Let's begin with an arginine on a helix of our target, archaeal ribonuclease P protein component 1. Its side chain offers a binder both a greasy stem and a positively charged tip. Our binder was a nanobody, numbered here sequentially along its chain. All structures were modeled, and the effects on binding are estimates that no experiment has tested.

The target: MITPHNILRHELIGLKVEIVSSPNKSLVGIKGRVVDETRNMLFIETEKKVVKIPKALAVFLFHLDNCKVKVDGRLLIGRPEERLKKKIKPLYPY

The starting nanobody: QVQLQESGGGLVQAGGSLRLSCAASGSIDGLVYMGWYRQAPGKQRELVAVIFDRDTYYADSVKGRFTISRDNAKNTVYLQMDSLRPEDTAVYYCNALIDDGDLKNYWGQGTQVTVSS

Backbone model:
């Protein structure tokens, strides 16, 4: 079960996501499902197409079962296996 | 600490080309990306292009016209700007995001690009 406490260490594929902030304003409002990820990129399937989004350039709102969590995409740099190995700052609670 | 120095700006006619360079001095250990932002008079600074280890990203307004590349041996990033338009007129800033325990943004001083109609 994905929670705000474990999302930084969790595989993101399949999650509903929306971009809520970015230094590239054209990214704000993109929403869909995560279909793939690499170290630096998140692939989001929107209604029209799959878009390739730099993790470091967006704040993401992930829709979980019972809540939503805002994640600075810079915290998502790395593939899931890399994030498992990192000393990760807890999102909530800390 | 990293220092970034831009070069290659100038005046060019619409339809022309320029190549910007950004040389990084100091340690780039922990580099996440290097890239370019730009700021036109009276407007907010906007992303132009960034380059990671194996991936590039472009703002929609420059996609297909601009190409970012990196020479790792020289710690230098280039922005090839083709098919320039008057709306590309701006100060172009080199940017580096470095994770050395904390995520830190570094900025160059900027280089002016002016595209005459």
């Amino acid at each position: 079960m994905i929670t705000p406490h474990n999302i930084l260490r969790h595989e993101l594929i399949g999650l509903k996501v929306e971009i809520v902030s970015s230094p590239n304003k054209s990214l704000v409002g993109i929403k869909g499902r995560v279909v793939d990820e690499t170290r630096n990129m998140l692939f989001i399937e929107t209604e029209k197409k799959v878009v390739k989004i730099p993790k470091a350039l967006a704040v993401f709102l992930f829709h979980l079962d019972n809540c939503k969590v805002k994640v600075d995409g810079r915290l998502l740099i790395g593939r899931p296996e890399e994030r498992l190995k990192k000393k990760i700052k807890p999102l909530y609670p800390y | 600490q990293v220092q970034l120095q831009e070069s290659g700006g100038g005046l060019v006619q619409a339809g022309g080309s320029l190549r910007l360079s950004c040389a990084a001095s100091g340690s780039i250990d922990g580099l996440v990306y290097m890239g370019w932002y730009r700021q036109a008079p009276g407007k907010q600074r906007e992303l132009v292009a960034v380059i990671f280890d194996r991936d590039t990203y472009y703002a929609d307004s420059v996609k297909g016209r601009f190409t970012i590349s990196r020479d790792n041996a020289k710690n230098t990033v280039y922005l090839q700007m083709d098919s320039l338009r008057p709306e590309d007129t701006a100060v172009y800033y080199c940017n580096a995001l470095i994770d050395d325990g904390d995520l830190k943004n570094y900025w160059g001083q900027g280089t002016q690009v002016t595209v005459s109609s």

That arginine, R74, lay against L97 and L103 of the nanobody's CDR3 loop. CDR1 met target residues A56, L57 and I77, while CDR2 covered M41 and P54 and reached K52. This design was our first lead.

## Trial 1

The Y33G, F52W, N105F mutant was predicted to bind far less avidly than the starting design. Binder Y33 had rested on target A56 and L57, F52 on N40, M41 and P54, and N105 had grazed R74. With all three loops altered, no reliable binding arrangement emerged, and we couldn't blame any one replacement.

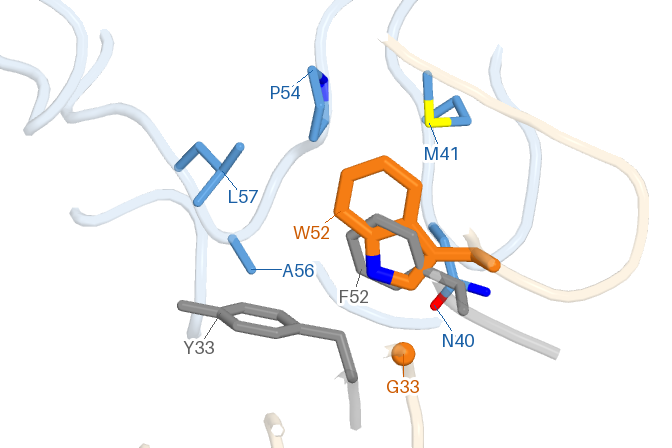
F52W and Y33G by target M41, P54 and L57, with old side chains gray, new ones orange and target residues blue. Throughout, dashed lines are the polar contacts of just the one model drawn; the text follows the consensus of the predictions, so the two can differ.

## Trial 2

Predicted binding after Y57F, Y58T and N105D was stronger. In CDR2, F57 gave up the tyrosine's hydrogen bond to target N24, traded L27 for M41, and kept P54 and L57. T58 only brushed N24. In CDR3, D105 formed a salt bridge with target R74. That charge pairing plausibly helped, though the replacements weren't tested separately. All three entered the current lead.

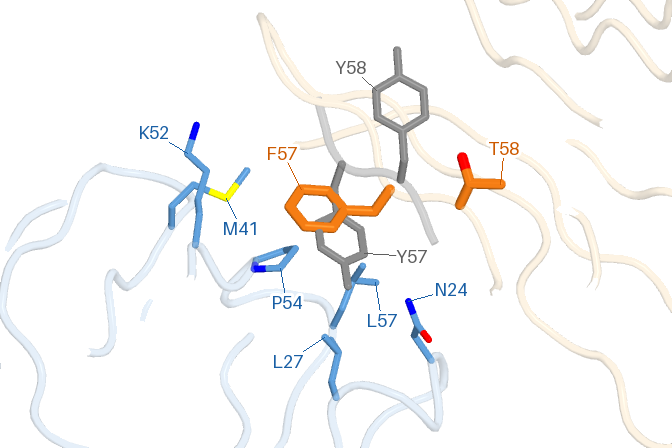
Y57F and Y58T with target N24, L27, M41, P54 and L57.

## Trial 3

The V32A, Y33N, D99S variant was compared with the current lead, and its modeled binding was judged far worse. Binder V32 had touched target I77, Y33 had contacted A56 and hydrogen-bonded to R74, and D99 had paired with K86. The variant couldn't be placed with confidence, perhaps because nonpolar surface and a charge disappeared together.

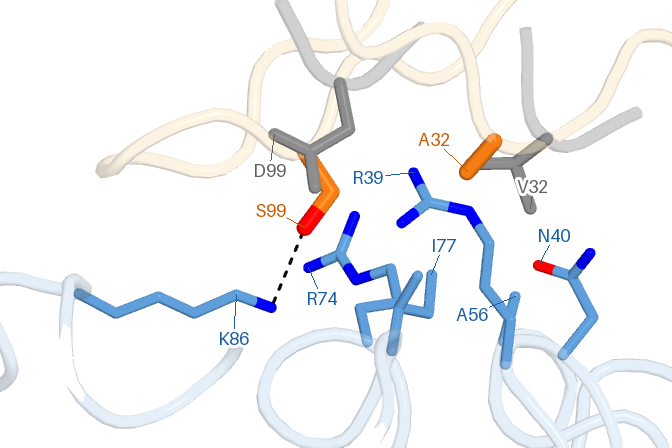
D99S and V32A with target R39, I77 and K86.

## Trial 4

The L97I mutant was expected to bind less avidly than the current lead. Both isomers leaned on target R74 from CDR3, so the contacts didn't explain the drop. Isoleucine branches nearer the backbone, which may have suited this spot less well.

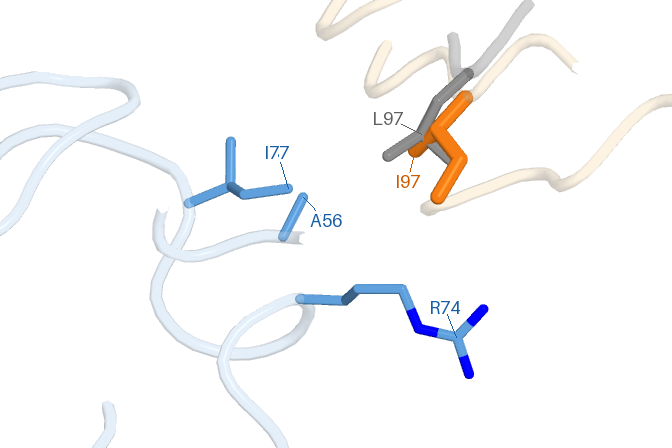
L97I with target A56, R74 and I77.

## Trial 5

Computed binding after D55N was far weaker. This CDR2 aspartate had lain against target M41 and K52, forming a salt bridge with the lysine. Asparagine is nearly the same shape but neutral, and it gave no dependable complex. The natural inference was that the charge mattered.

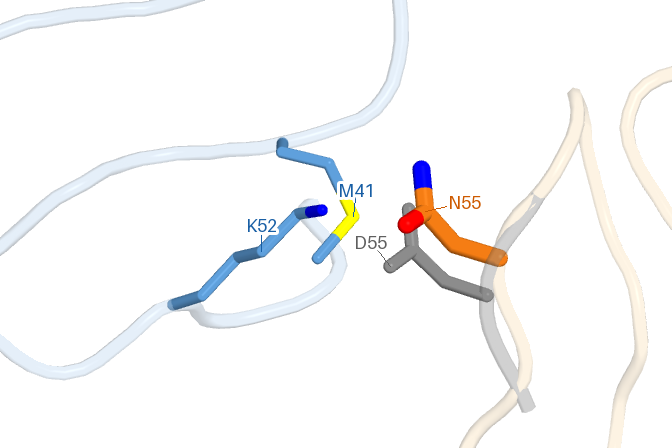
D55N with target M41 and K52.

## Trial 6

The Y33W, F52M, D105S variant was set against the current lead, and its predicted binding came out worse. W33 covered target A56 and L57 but lacked the hydrogen bond to R74, while M52 kept M41 and P54 and left N40. S105 lost the salt bridge to R74, and binder L97 slipped off it too. Loosening the hold on that arginine was one possible cause.

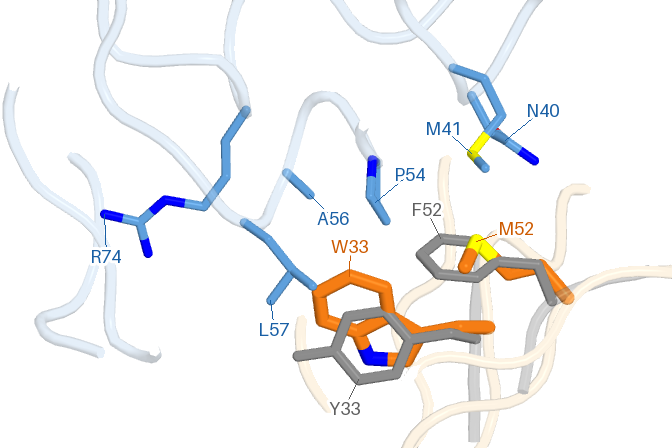
F52M and Y33W with target M41, P54, A56, L57 and R74.

## Trial 7

The F52V mutant was predicted to bind more avidly than the current lead. Valine still touched target M41 and P54 but no longer N40, which now hydrogen-bonded to binder D53. Binder V50 also reached target L57, and D99 reached I77. Removing the ring apparently let its neighbors settle in, and V52 was carried forward.

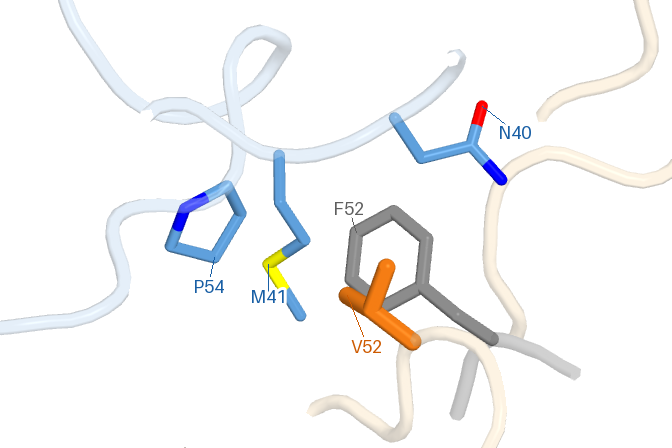
F52V with target N40, M41 and P54.

## Trial 8

Modeled binding after Y33S, V52S and L103Y was much weaker, and the nanobody's placement became uncertain. Small polar serines replaced side chains that had covered target A56, L57, M41 and P54, while a ring replaced the leucine on R74. Lost packing, added bulk or both could have been responsible.

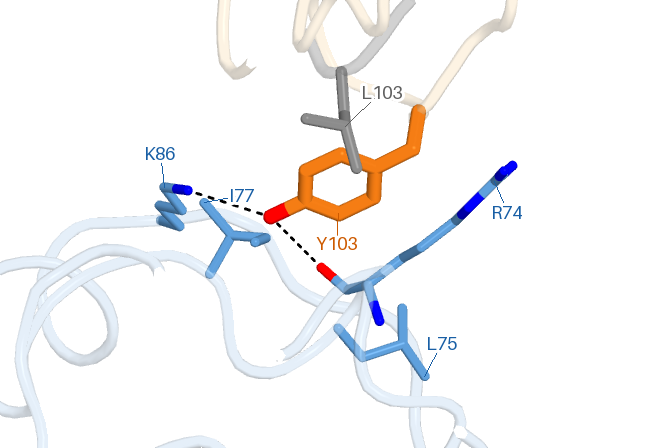
L103Y with target R74, L75, I77 and K86.

## Trial 9

The Y33F variant was weighed against the current lead, and its computed binding was judged about equivalent. The CDR1 ring stayed on target A56 and L57, while the hydrogen bond to R74 went with the hydroxyl. That bond therefore seemed to add little. The current lead stood.

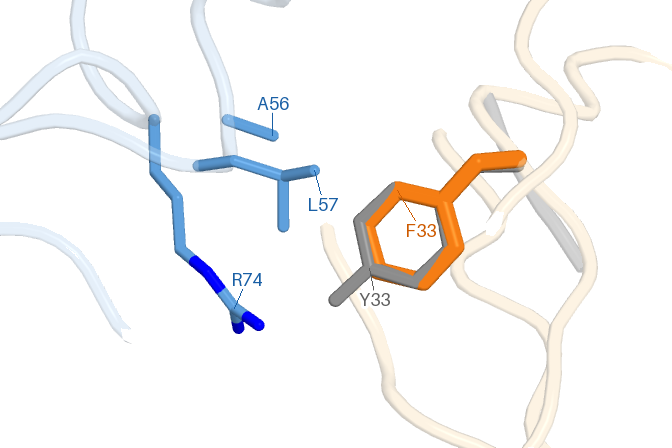
Y33F with target A56, L57 and R74.

## Trial 10

The Y33M mutant was expected to bind more avidly than the current lead. Methionine likewise covered target A56 and L57 without bonding to R74, and framework residue L47 lost touch with target N24. No new contact explained the gain, though a flexible nonpolar chain may have fitted better than a rigid ring. M33 was kept.

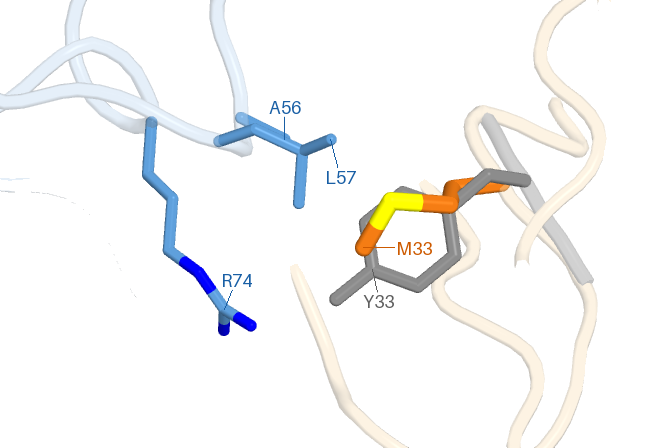
Y33M with target A56, L57 and R74.

## Trial 11

Predicted binding after V52I was weaker. Isoleucine retained target M41 and P54 and added N40 and L57. Notice that touching more residues didn't help: the extra carbon probably crowded a space that valine already filled.

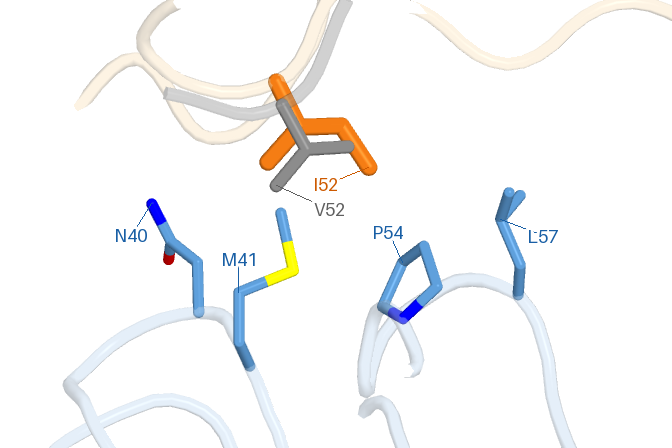
V52I with target N40, M41, P54 and L57.

## Trial 12

The M33Y, V52F, L103F variant was compared with the current lead, and its modeled binding was judged worse. Y33 kept target A56 and L57, and F103 spread from R74 onto I77. As F52 reached target N40, binder D53 lost its hydrogen bond there, again suggesting crowding. Binder D99 also lost a salt bridge to target R39. We couldn't apportion the cost among the three.

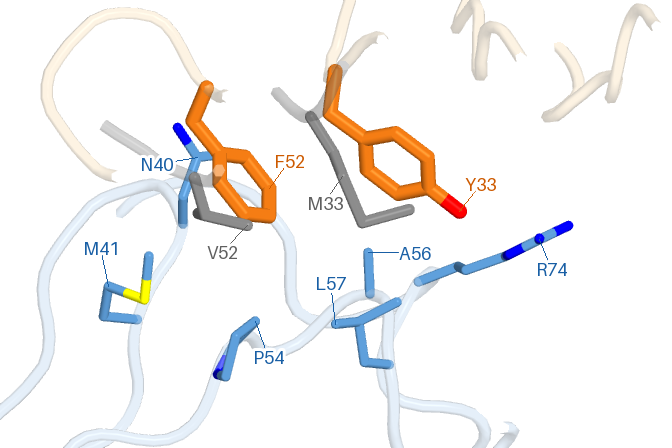
V52F and M33Y with target N40, M41, P54, A56 and L57.

## Trial 13

The V52Y, T58Y, L103I mutant was predicted to bind far less avidly than the current lead. V52 had sat on target M41 and P54, T58 had skimmed N24, and L103 had rested on R74. No trustworthy complex remained to inspect, so bulk at position 52 was only a suspect.

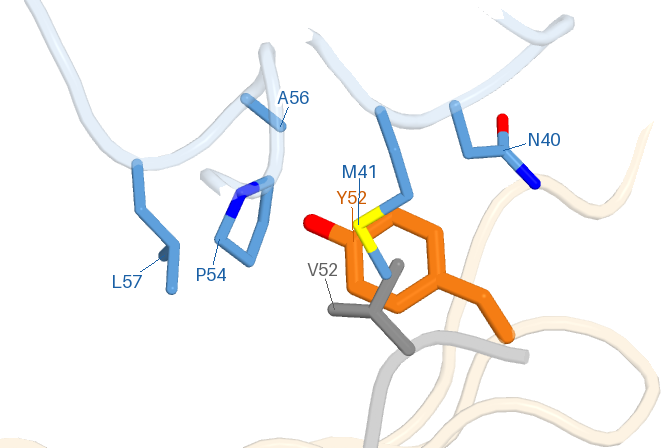
V52Y with target N40, M41, P54, A56 and L57.

## Trial 14

Computed binding after D53S was weaker. The CDR2 aspartate had hydrogen-bonded to target N40, whereas serine made no lasting contact. Serine can form hydrogen bonds too, but was presumably too short here.

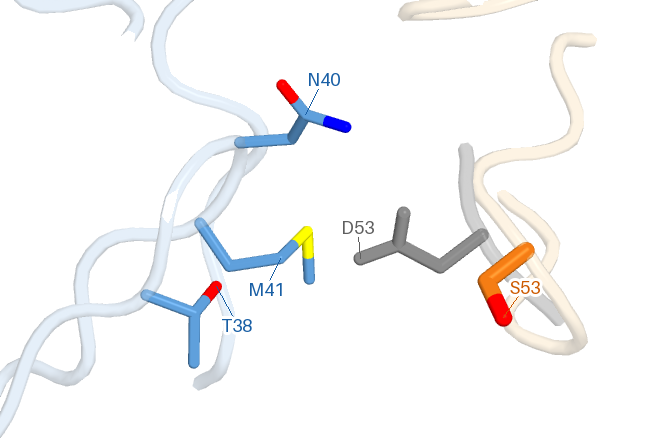
D53S with target T38, N40 and M41.

## Trial 15

The L103F variant was set against the current lead, and its predicted binding came out far worse. The CDR3 ring kept target R74 and added I77, while binder L47 gained N24 and V52 gained N40. Those contacts didn't account for so large a loss, although the ring may have nudged the nanobody into a poorer fit.

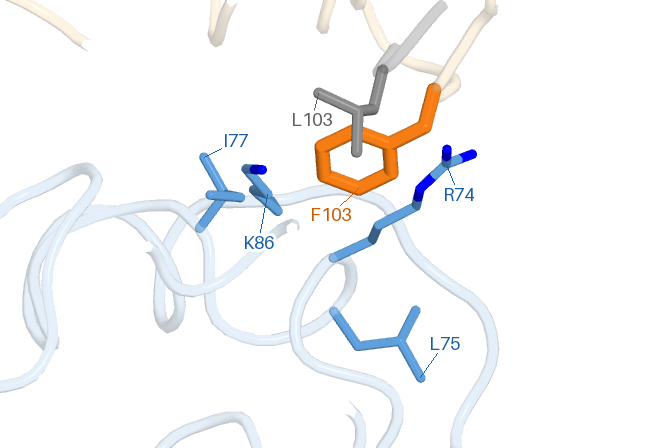
L103F with target R74, L75, I77 and K86.

## Trial 16

The V52Y mutant was expected to bind far less avidly than the current lead. Valine's seat on target M41 and P54 gave way to no convincing arrangement at all, so this replacement could have sufficed in trial 13. Since phenylalanine had been accommodated here, tyrosine's hydroxyl may have compounded the problem of size.

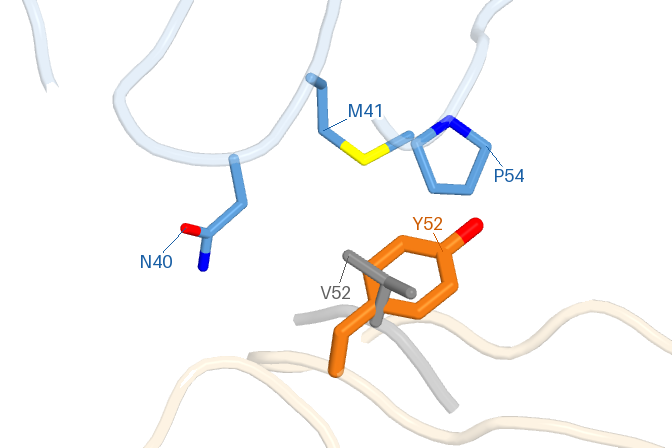
V52Y with target N40, M41 and P54.

## The resulting design

The best design came from trial 10 and carried Y33M, F52V, Y57F, Y58T and N105D. It was predicted to bind far better than the start, with a confidently modeled interface.

Its sequence: QVQLQESGGGLVQAGGSLRLSCAASGSIDGLVMMGWYRQAPGKQRELVAVIVDRDTFTADSVKGRFTISRDNAKNTVYLQMDSLRPEDTAVYYCNALIDDGDLKDYWGQGTQVTVSS

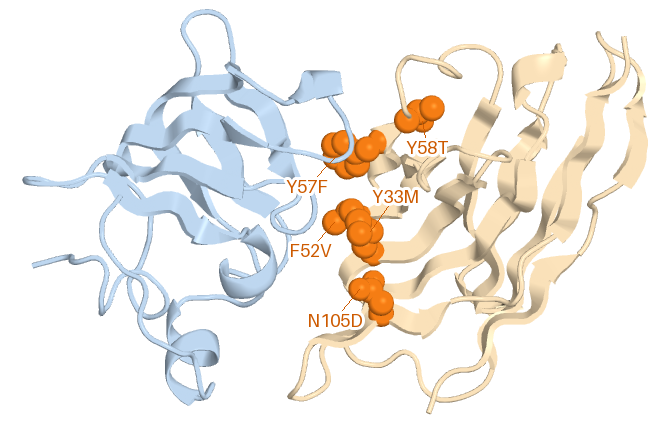
The final complex, with the target pale blue, the binder pale orange and side chains that differ from the start as orange spheres.

So what did this target want? The predictions favored well-fitted nonpolar side chains: flexible M33 on target A56 and L57, compact V52 on M41 and P54, and leucines 97 and 103 against R74. Binder F57 and V32 completed that surface, though neither was tested alone.

Around it, they favored aspartates: binder D55 facing target K52, D53 facing N40, D105 facing R74, and D99 facing R39 and K86. Single replacements supported the first two, while the others were only changed in combination.

They argued against removing those acids, enlarging valine 52, or putting isoleucine at 97 or a ring at 103, and less directly against small polar residues at 33. At this site, predicted binding rewarded matched charge and fit more than extra bulk.